Designing a nanobody against spore protease YyaC

The target is spore protease YyaC, possibly just one domain of it, and the binder is a 118-residue nanobody.

Target sequence: MVARSGDCRNGGRPVKTRKEIDALSRKLDGLLPVDLSNVAFLCIGTDRSTGDSLGPLVGRYLKRRGIPRVFGTLQDPCHAQNLQEHLDSLQGKFVLAIDSCLGRSTSVGRIDIGEGPLQPGAGVGKELSEAGDAHIKGIVNVGGFMEYFVLQNTRLALVDDMATAIGRAICGVFRRQSQSAMAEAAVGLEGR

Starting nanobody: QVQLVESGGGLVRPGGSLRLSCAASGSISDFLFVGWYRQAPGKQRELVARITARGRTNYADSVKGRFTISRDNAKNAVYLQMNSLKPEDTAVYYCNALSNSGDAIEYWGQGTQVTVSS

Structure prediction before any mutation:
């Protein structure tokens, strides 16, 4: 009983557990270049609907944590009309594109990470299928019918929980790189 | 349960070459990536090279230009060609793979010893 009371103070179950976030981070470790200095994060979407806000929420999370080369936030969104300009400015970088999509009801809340650019029909327009060397898609609601309306009526709490999970997974990649550098320094001091 | 089995390790003189092989019991097309780590005595395990399902490669700075990772889907194997070997390359080399499933299950081989010595 007491343990359940303590858990109830969270206002509900977190969308992603530590184990699930670690799995996302392991996938990112494998897909991103070892040298993170050449990686850019392209967070696609706007706050004009809750379902389209995943990218901007990730972008805000990452910038608040000091992650470099983050494009697309709530205040300065990356969307269909300026996407190509961002892509042109990122020539030579490894681009991780991050966007929401609609999918099957059983997949709502799922975060998919893969190689290659965003696929056509990912909820923000067909031109986005050519964005990125790798991608993260968050399935924010059910697709196939009245999709603009569905995006507007998507639960912000779900999108925010997904954005937090993605942000934590990305920060985990940078943290492990920093920990490796510190471990190498410590070994060098030991050998002195 | 997927199993990874390394082979091709051994003793070689500085400047020599070895080719490591990693054979998988499951399809390597089902992994997000397959790679090689190494661990020298008294050191932490470190990434050497990694190859994704689409063939994109990543290398540690210490091996760039000397080592080449490749995959052969028909033989269901991943290879590490190690050229211009140096004594500091001496280590146990481990094959590593990550499943493309939502659980992102990590698999490790038993390791194969590489010794670079006069």
């Amino acid at each position: 009983m007491v343990a359940r009371s303590g858990d109830c103070r969270n206002g509900g179950r977190p969308v992603k557990t530590r184990k699930e976030i670690d799995a996302l981070s392991r996938k990112l470790d494998g897909l991103l270049p070892v040298d993170l200095s050449n990686v850019a994060f392209l967070c696609i979407g706007t706050d004009r609907s809750t379902g389209d806000s995943l990218g901007p929420l990730v972008g805000r999370y990452l910038k608040r944590r000091g992650i470099p080369r983050v494009f697309g936030t709530l205040q300065d969104p990356c969307h269909a009309q300026n996407l190509q300009e961002h892509l042109d400015s990122l020539q030579g970088k490894f681009v991780l594109a991050i966007d929401s999509c609609l999918g099957r009801s059983t997949s709502v809340g799922r975060i998919d990470i893969g190689e290659g650019p965003l696929q056509p029909g990912a909820g923000v327009g067909k031109e986005l299928s050519e964005a990125g060397d790798a991608h993260i898609k968050g399935i924010v609601n059910v697709g196939g019918f009245m999709e603009y309306f569905v995006l507007q009526n998507t639960r912000l709490a779900l999108v925010d929980d997904m954005a937090t999970a993605i942000g934590r997974a990305i920060c985990g990649v940078f943290r492990r790189q920093s920990q490796s550098a510190m471990a190498e320094a410590a070994v060098g001091l030991e050998g002195r | 349960q997927v199993q990874l089995v390394e082979s091709g390790g051994g003793l070689v003189r500085p400047g020599g070459s070895l080719r490591l092989s990693c054979a998988a019991s499951g399809s390597i097309s089902d992994f997000l990536f397959v790679g090689w780590y190494r661990q020298a005595p008294g050191k932490q395990r470190e990434l050497v090279a990694r190859i994704t399902a689409r063939g994109r490669t990543n290398y540690a700075d210490s091996v760039k230009g000397r080592f080449t990772i490749s995959r052969d889907n028909a033989k269901n194997a991943v290879y590490l060609q190690m050229n211009s070997l140096k004594p500091e390359d001496t280590a146990v080399y481990y094959c590593n793979a990550l499943s493309n499933s939502g659980d992102a299950i990590e698999y490790w081989g038993q390791g194969t010893q590489v010794t670079v010595s006069s």

The site includes a helical stretch of the target from A23 to L31, the following loop through V34, and strand residues F94 and E115. The nanobody meets it with its three binding loops, CDR1, CDR2 and CDR3. Residues are numbered sequentially along each chain, not by an antibody convention. All structures and binding changes here are computed, and none has been confirmed by measurement.

Each step makes swaps in the nanobody and compares the result with the current lead, which at first is the starting design.

Step 1. What follows from R56W+L98E? Prediction: the modelled interaction gets much weaker. In the lead, R56 of CDR2 hydrogen-bonds to the backbone of target L31 and rests against F94, while L98 of CDR3 lies against target R26 and K27. Glutamate might seem suited to those basic neighbours, but the variant has no reliable pose, and either swap could be responsible.

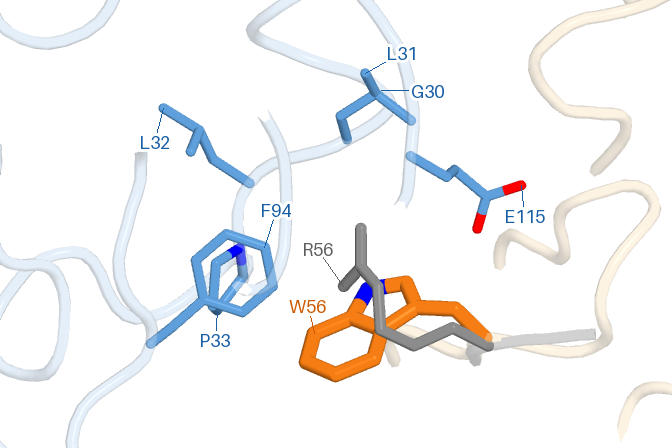
R56W laid onto the earlier pose near target L31, F94 and E115, with the old side chain gray, the new one orange and target residues blue. Dashes in these pictures mark polar contacts in a single prediction; the discussion ignores those that don't recur across predictions.

Step 2. How does R54S+L98D compare? Prediction: binding is essentially unchanged. In CDR2, S54 keeps the backbone hydrogen bond to target E115 and replaces arginine's packing with further hydrogen bonding. D98 forms a salt bridge with target K27. The pose shifts, adding contacts along the helix but losing others, including binder R56 against target F94. Gains and losses may cancel, and the lead stays.

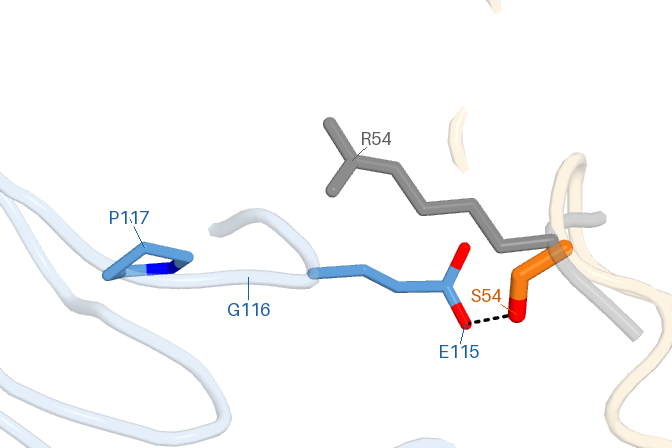
R54S beside target E115, G116 and P117.

Step 3. What about R54K+S101R? Prediction: the variant is about level with the lead. Lysine preserves the charge and contacts of R54, adding a hydrogen bond to the backbone of target E115. Position 101 in CDR3 binds target K27 through its own backbone, which arginine can do as well as serine. Neither swap is kept.

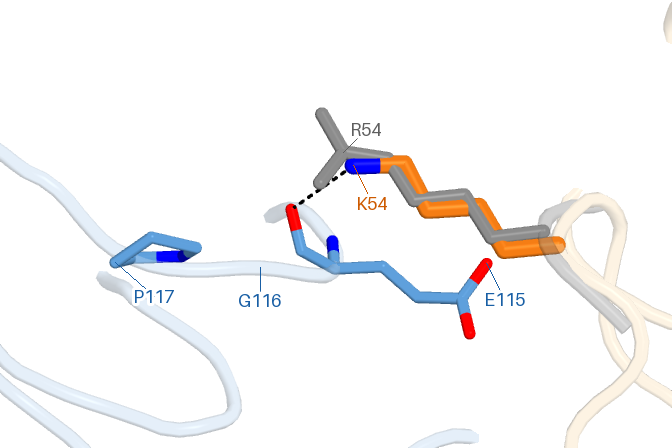
R54K beside target E115, G116 and P117.

Step 4. Does S101T alone make a difference? Prediction: there is no appreciable change, so the lead stands. Threonine adds a methyl group but makes the same backbone hydrogen bond to target K27.

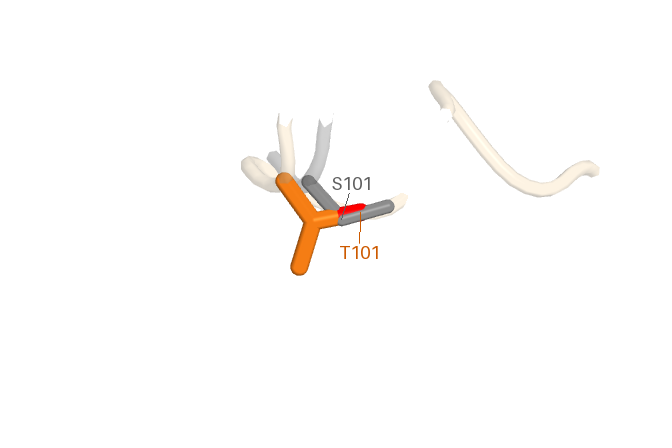
S101T, with no target residue close enough to draw.

Step 5. How does L32R+D103E fare? Prediction: it scores far below the lead, with no dependable pose. Binder L32 in CDR1 normally nestles against target K27 and L31, and D103 in CDR3 makes a backbone hydrogen bond to target R26. Replacing a hydrophobic contact with a positive charge beside a lysine is the likelier problem, though the pair does not isolate it.

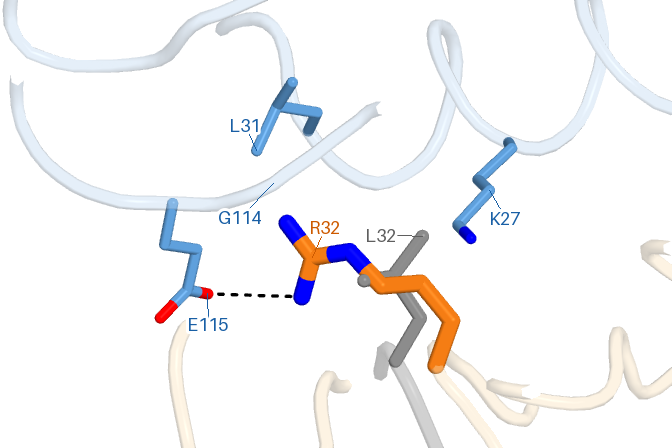
L32R near target K27, L31 and E115.

Step 6. What does R54Y do? Prediction: binding is greatly reduced, and the complex cannot be modelled with confidence. Arginine lay against target E115 and bonded to it through the backbone. Since variants with serine or lysine held up, lost charge seems an insufficient explanation. The rigid, bulky ring may fit poorly.

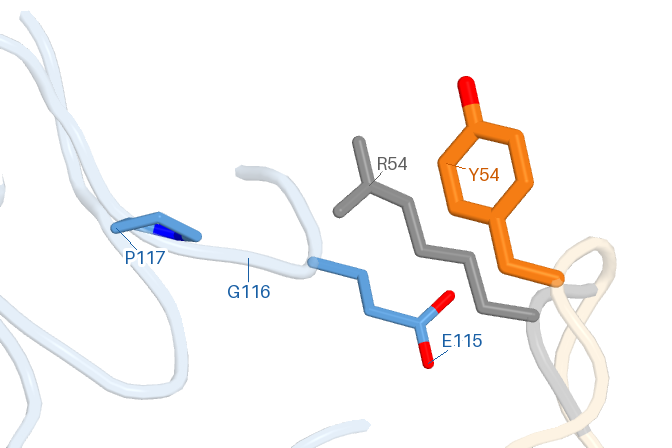
R54Y beside target E115, G116 and P117.

Step 7. What happens with G102P in CDR3? Prediction: binding is improved, and this becomes the current lead. Proline, like glycine before it, only grazes target A23 and K27, and binder D103 loses its backbone hydrogen bond to target R26. The contacts do not explain the gain, but proline may steady the loop in a useful shape.

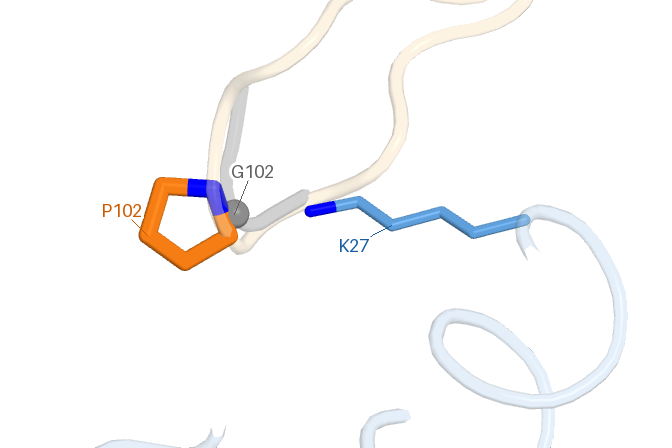
G102P near target K27.

Step 8. What does S101T do with P102 beside it? Prediction: the modelled interaction gets stronger, and T101 is carried forward. Its backbone bond to target K27 persists, and binder D103 regains its bond to target R26. The same swap was neutral in step 4, so the branched side chain may help shape the loop only alongside proline.

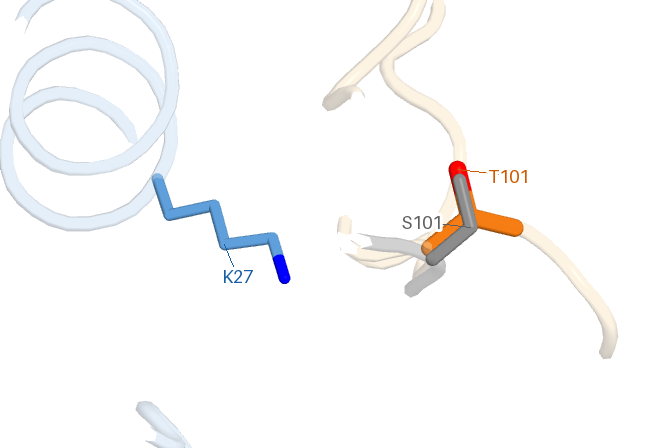
S101T near target K27.

Step 9. What is the effect of L32Y? Prediction: it is expected to hurt badly. Binder L32 sat against target K27 and L31, whereas tyrosine yields no convincing pose. Together with step 5, this suggests a spot suited to a compact hydrophobic side chain rather than a larger, more polar one.

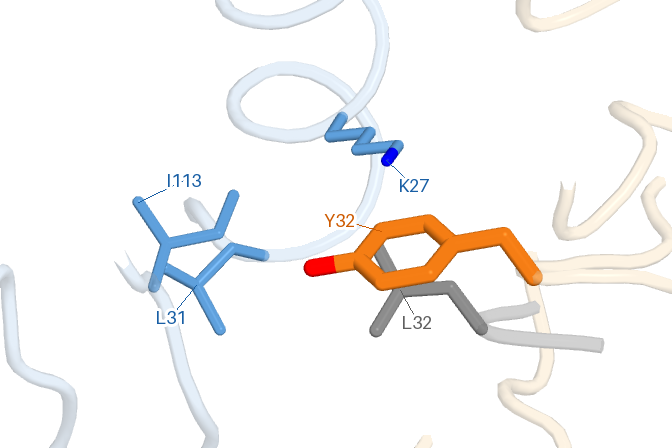
L32Y near target K27, L31 and I113.

Step 10. Where does F33V+D103E land? Prediction: it scores above the current lead and replaces it. In CDR1, the smaller V33 still rests on target G30. E103 retains the backbone bond to target R26, and binder A104 now packs against that arginine too. The helix may sit more snugly, but neither swap can be credited alone. The tolerance of E103 here adds to the suspicion of L32R in step 5.

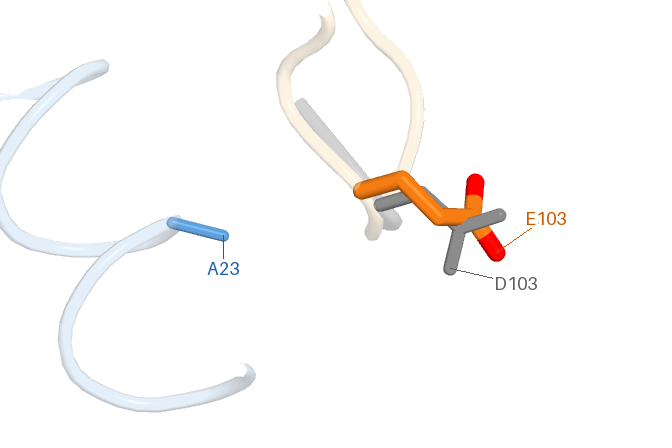
D103E near target A23.

Step 11. What comes of R50Y+R54Y? Prediction: binding is much weaker, and no pose is trustworthy. In the lead, R50 of CDR2 hydrogen-bonds to the backbone of target D29, G30 and L32, a network tyrosine is unlikely to reproduce. However, R54Y beside target E115 was already damaging alone, so the cost of R50Y is unknown.

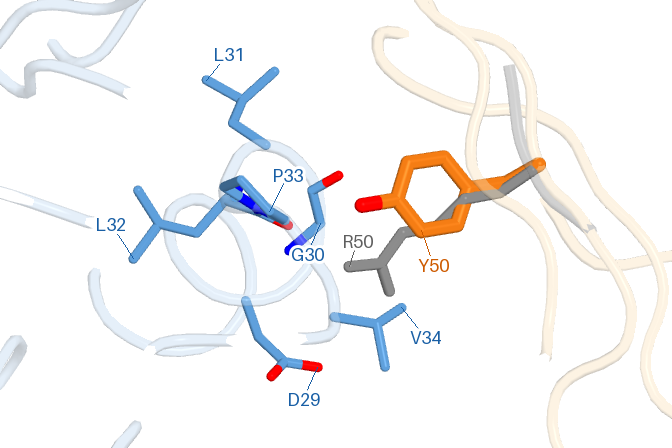
R50Y laid onto the earlier pose near target D29, G30 and L32.

Step 12. How about A53R+S99T? Prediction: binding stays about the same, and the lead is retained. Position 53 in CDR2 only brushes target E115, and position 99 in CDR3 only brushes target K27, before and after. Binder A104 loses its packing against target R26 without an evident cost.

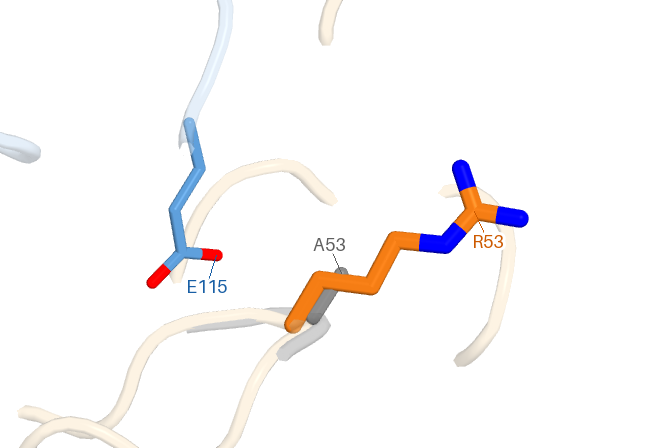
A53R near target E115.

Step 13. And G55S+S99T? Prediction: the pair is expected neither to help nor to hurt, and is not kept. Position 55 in CDR2 has no lasting target contact, and T99 remains at the fringe of target K27. Hydrogen bonds appear from the binder's A53 backbone to target E115 and from binder N100 to target K27, so extra bonds need not improve a design.

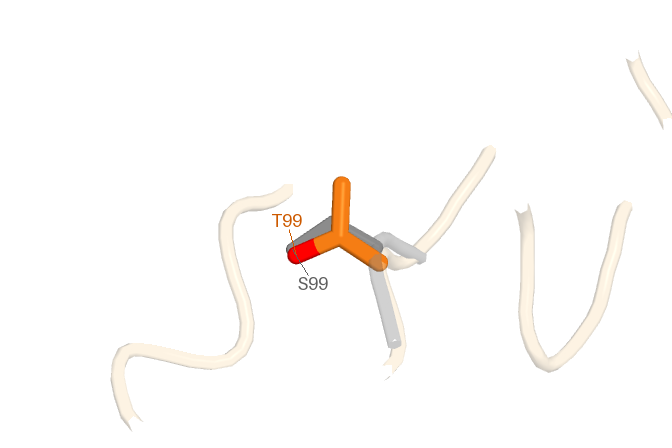
S99T, with no target residue close enough to draw.

Step 14. What does L98F bring? Prediction: the modelled interaction gets far weaker. Phenylalanine still lies against target R26 and K27, but binder E103 and A104 lose their backbone bonds to R26, and A104 loses its packing there. Binder E106 gains a salt bridge with R26, and P102 reaches target R110, without making up the loss. The ring probably pushes CDR3 out of position.

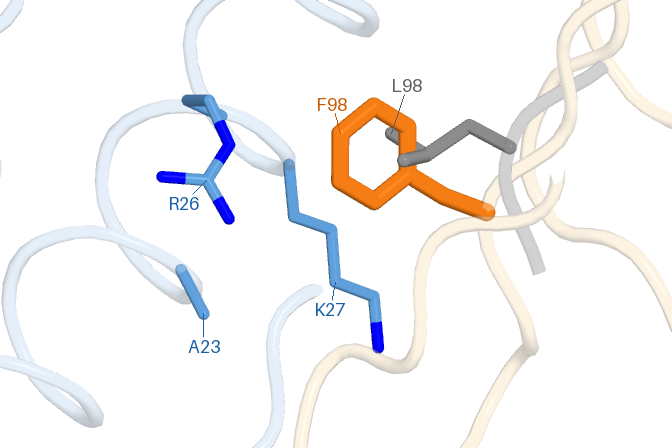
L98F near target A23, R26 and K27.

Step 15. Does D30S in CDR1 matter? Prediction: binding is effectively unchanged, leaving the lead in place. Neither side chain holds a steady contact with the target, which probably makes this charge dispensable.

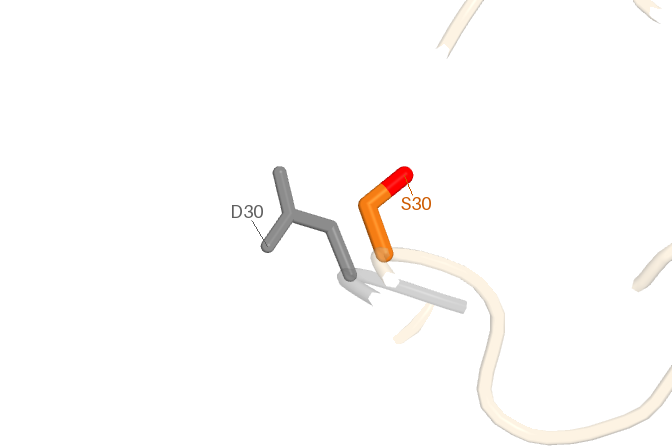
D30S, with no target residue close enough to draw.

Step 16. What does A53R do by itself? Prediction: it comes out about even with the lead and is set aside. Like alanine, arginine hardly meets target E115. An opposite charge nearby seems to offer little when no salt bridge forms.

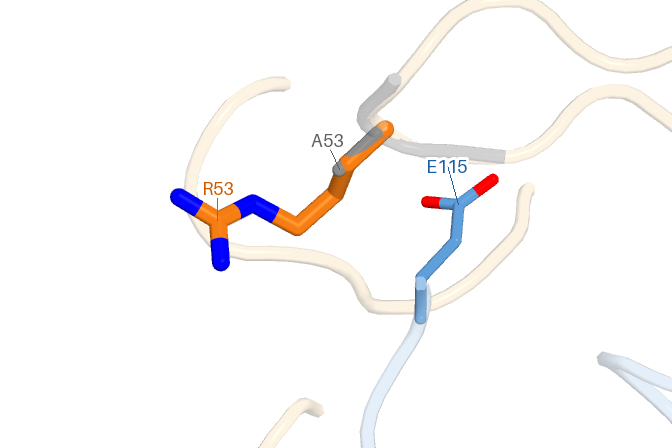
A53R near target E115.

Step 17. How does R54N+L98Y perform? Prediction: it scores well below the lead, by a large margin. N54 keeps the contacts with target E115 and adds hydrogen bonding. Y98 touches target R26 but no longer K27, and binder A104 loses its packing against R26. Given step 14, the ring at 98 is the likelier cause, though this is not isolated.

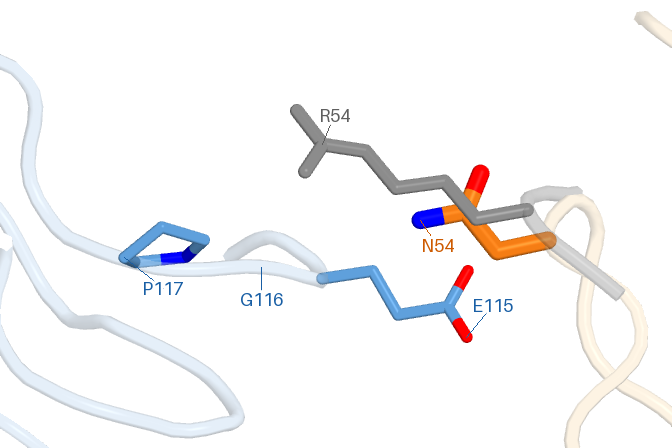
R54N beside target E115, G116 and P117.

Step 18. What results from R50L+R54K? Prediction: binding is reduced. Leucine cannot make the side-chain hydrogen bonds that R50 offered the target backbone, and it scarcely reaches target D29 and G30. K54 maintains the contacts with target E115 and appeared harmless in step 3, so the loss probably comes from position 50.

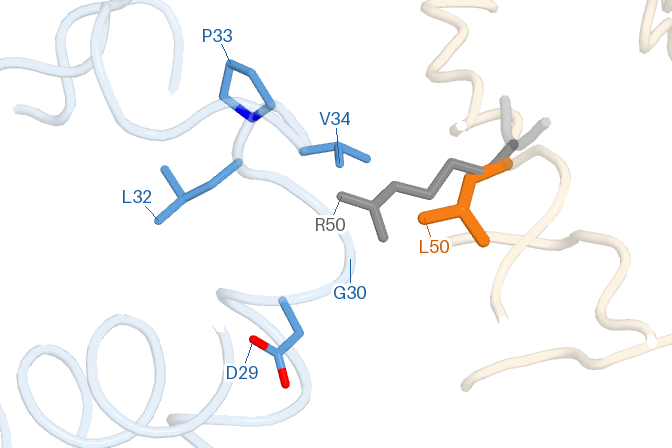
R50L near target D29, G30 and L32.

The best design is the lead from step 10, carrying F33V+S101T+G102P+D103E. Its predicted binding is much stronger than that of the start, and its interface is modelled with confidence.

Final nanobody: QVQLVESGGGLVRPGGSLRLSCAASGSISDFLVVGWYRQAPGKQRELVARITARGRTNYADSVKGRFTISRDNAKNAVYLQMNSLKPEDTAVYYCNALSNTPEAIEYWGQGTQVTVSS

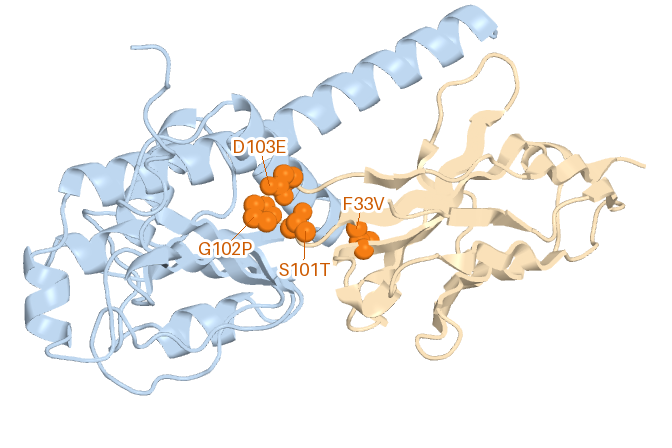
The whole final complex, with the target pale blue, the binder pale orange and side chains that differ from the start as orange spheres.

For this target, the predictions favor medium-sized aliphatic side chains against the helix: leucine at binder 32 against target K27 and L31, and leucine at 98 against target R26 and K27. Aspartate at 98 held level only in a paired swap with a shifted pose. Valine at binder 33 is enough to cover target G30.

In CDR2, they favor arginine at 50 to hydrogen-bond with the target backbone at the end of the helix. Binder R56 and N58 also bond to the target backbone, and T52 to target E115, though none was tested alone. Position 54 holds E115 through its backbone and appears to accept arginine, lysine or serine.

In CDR3, loop shape seems to matter most, with T101, P102 and E103 favored in a loop that presents its backbone to target R26 and K27. Swaps at binder 30, 53, 55 and 99 offered no predicted gain. The models argue against aromatic rings at binder 32, 54 and 98 and, less directly, against a positive charge at 32 or the loss of arginine at 50.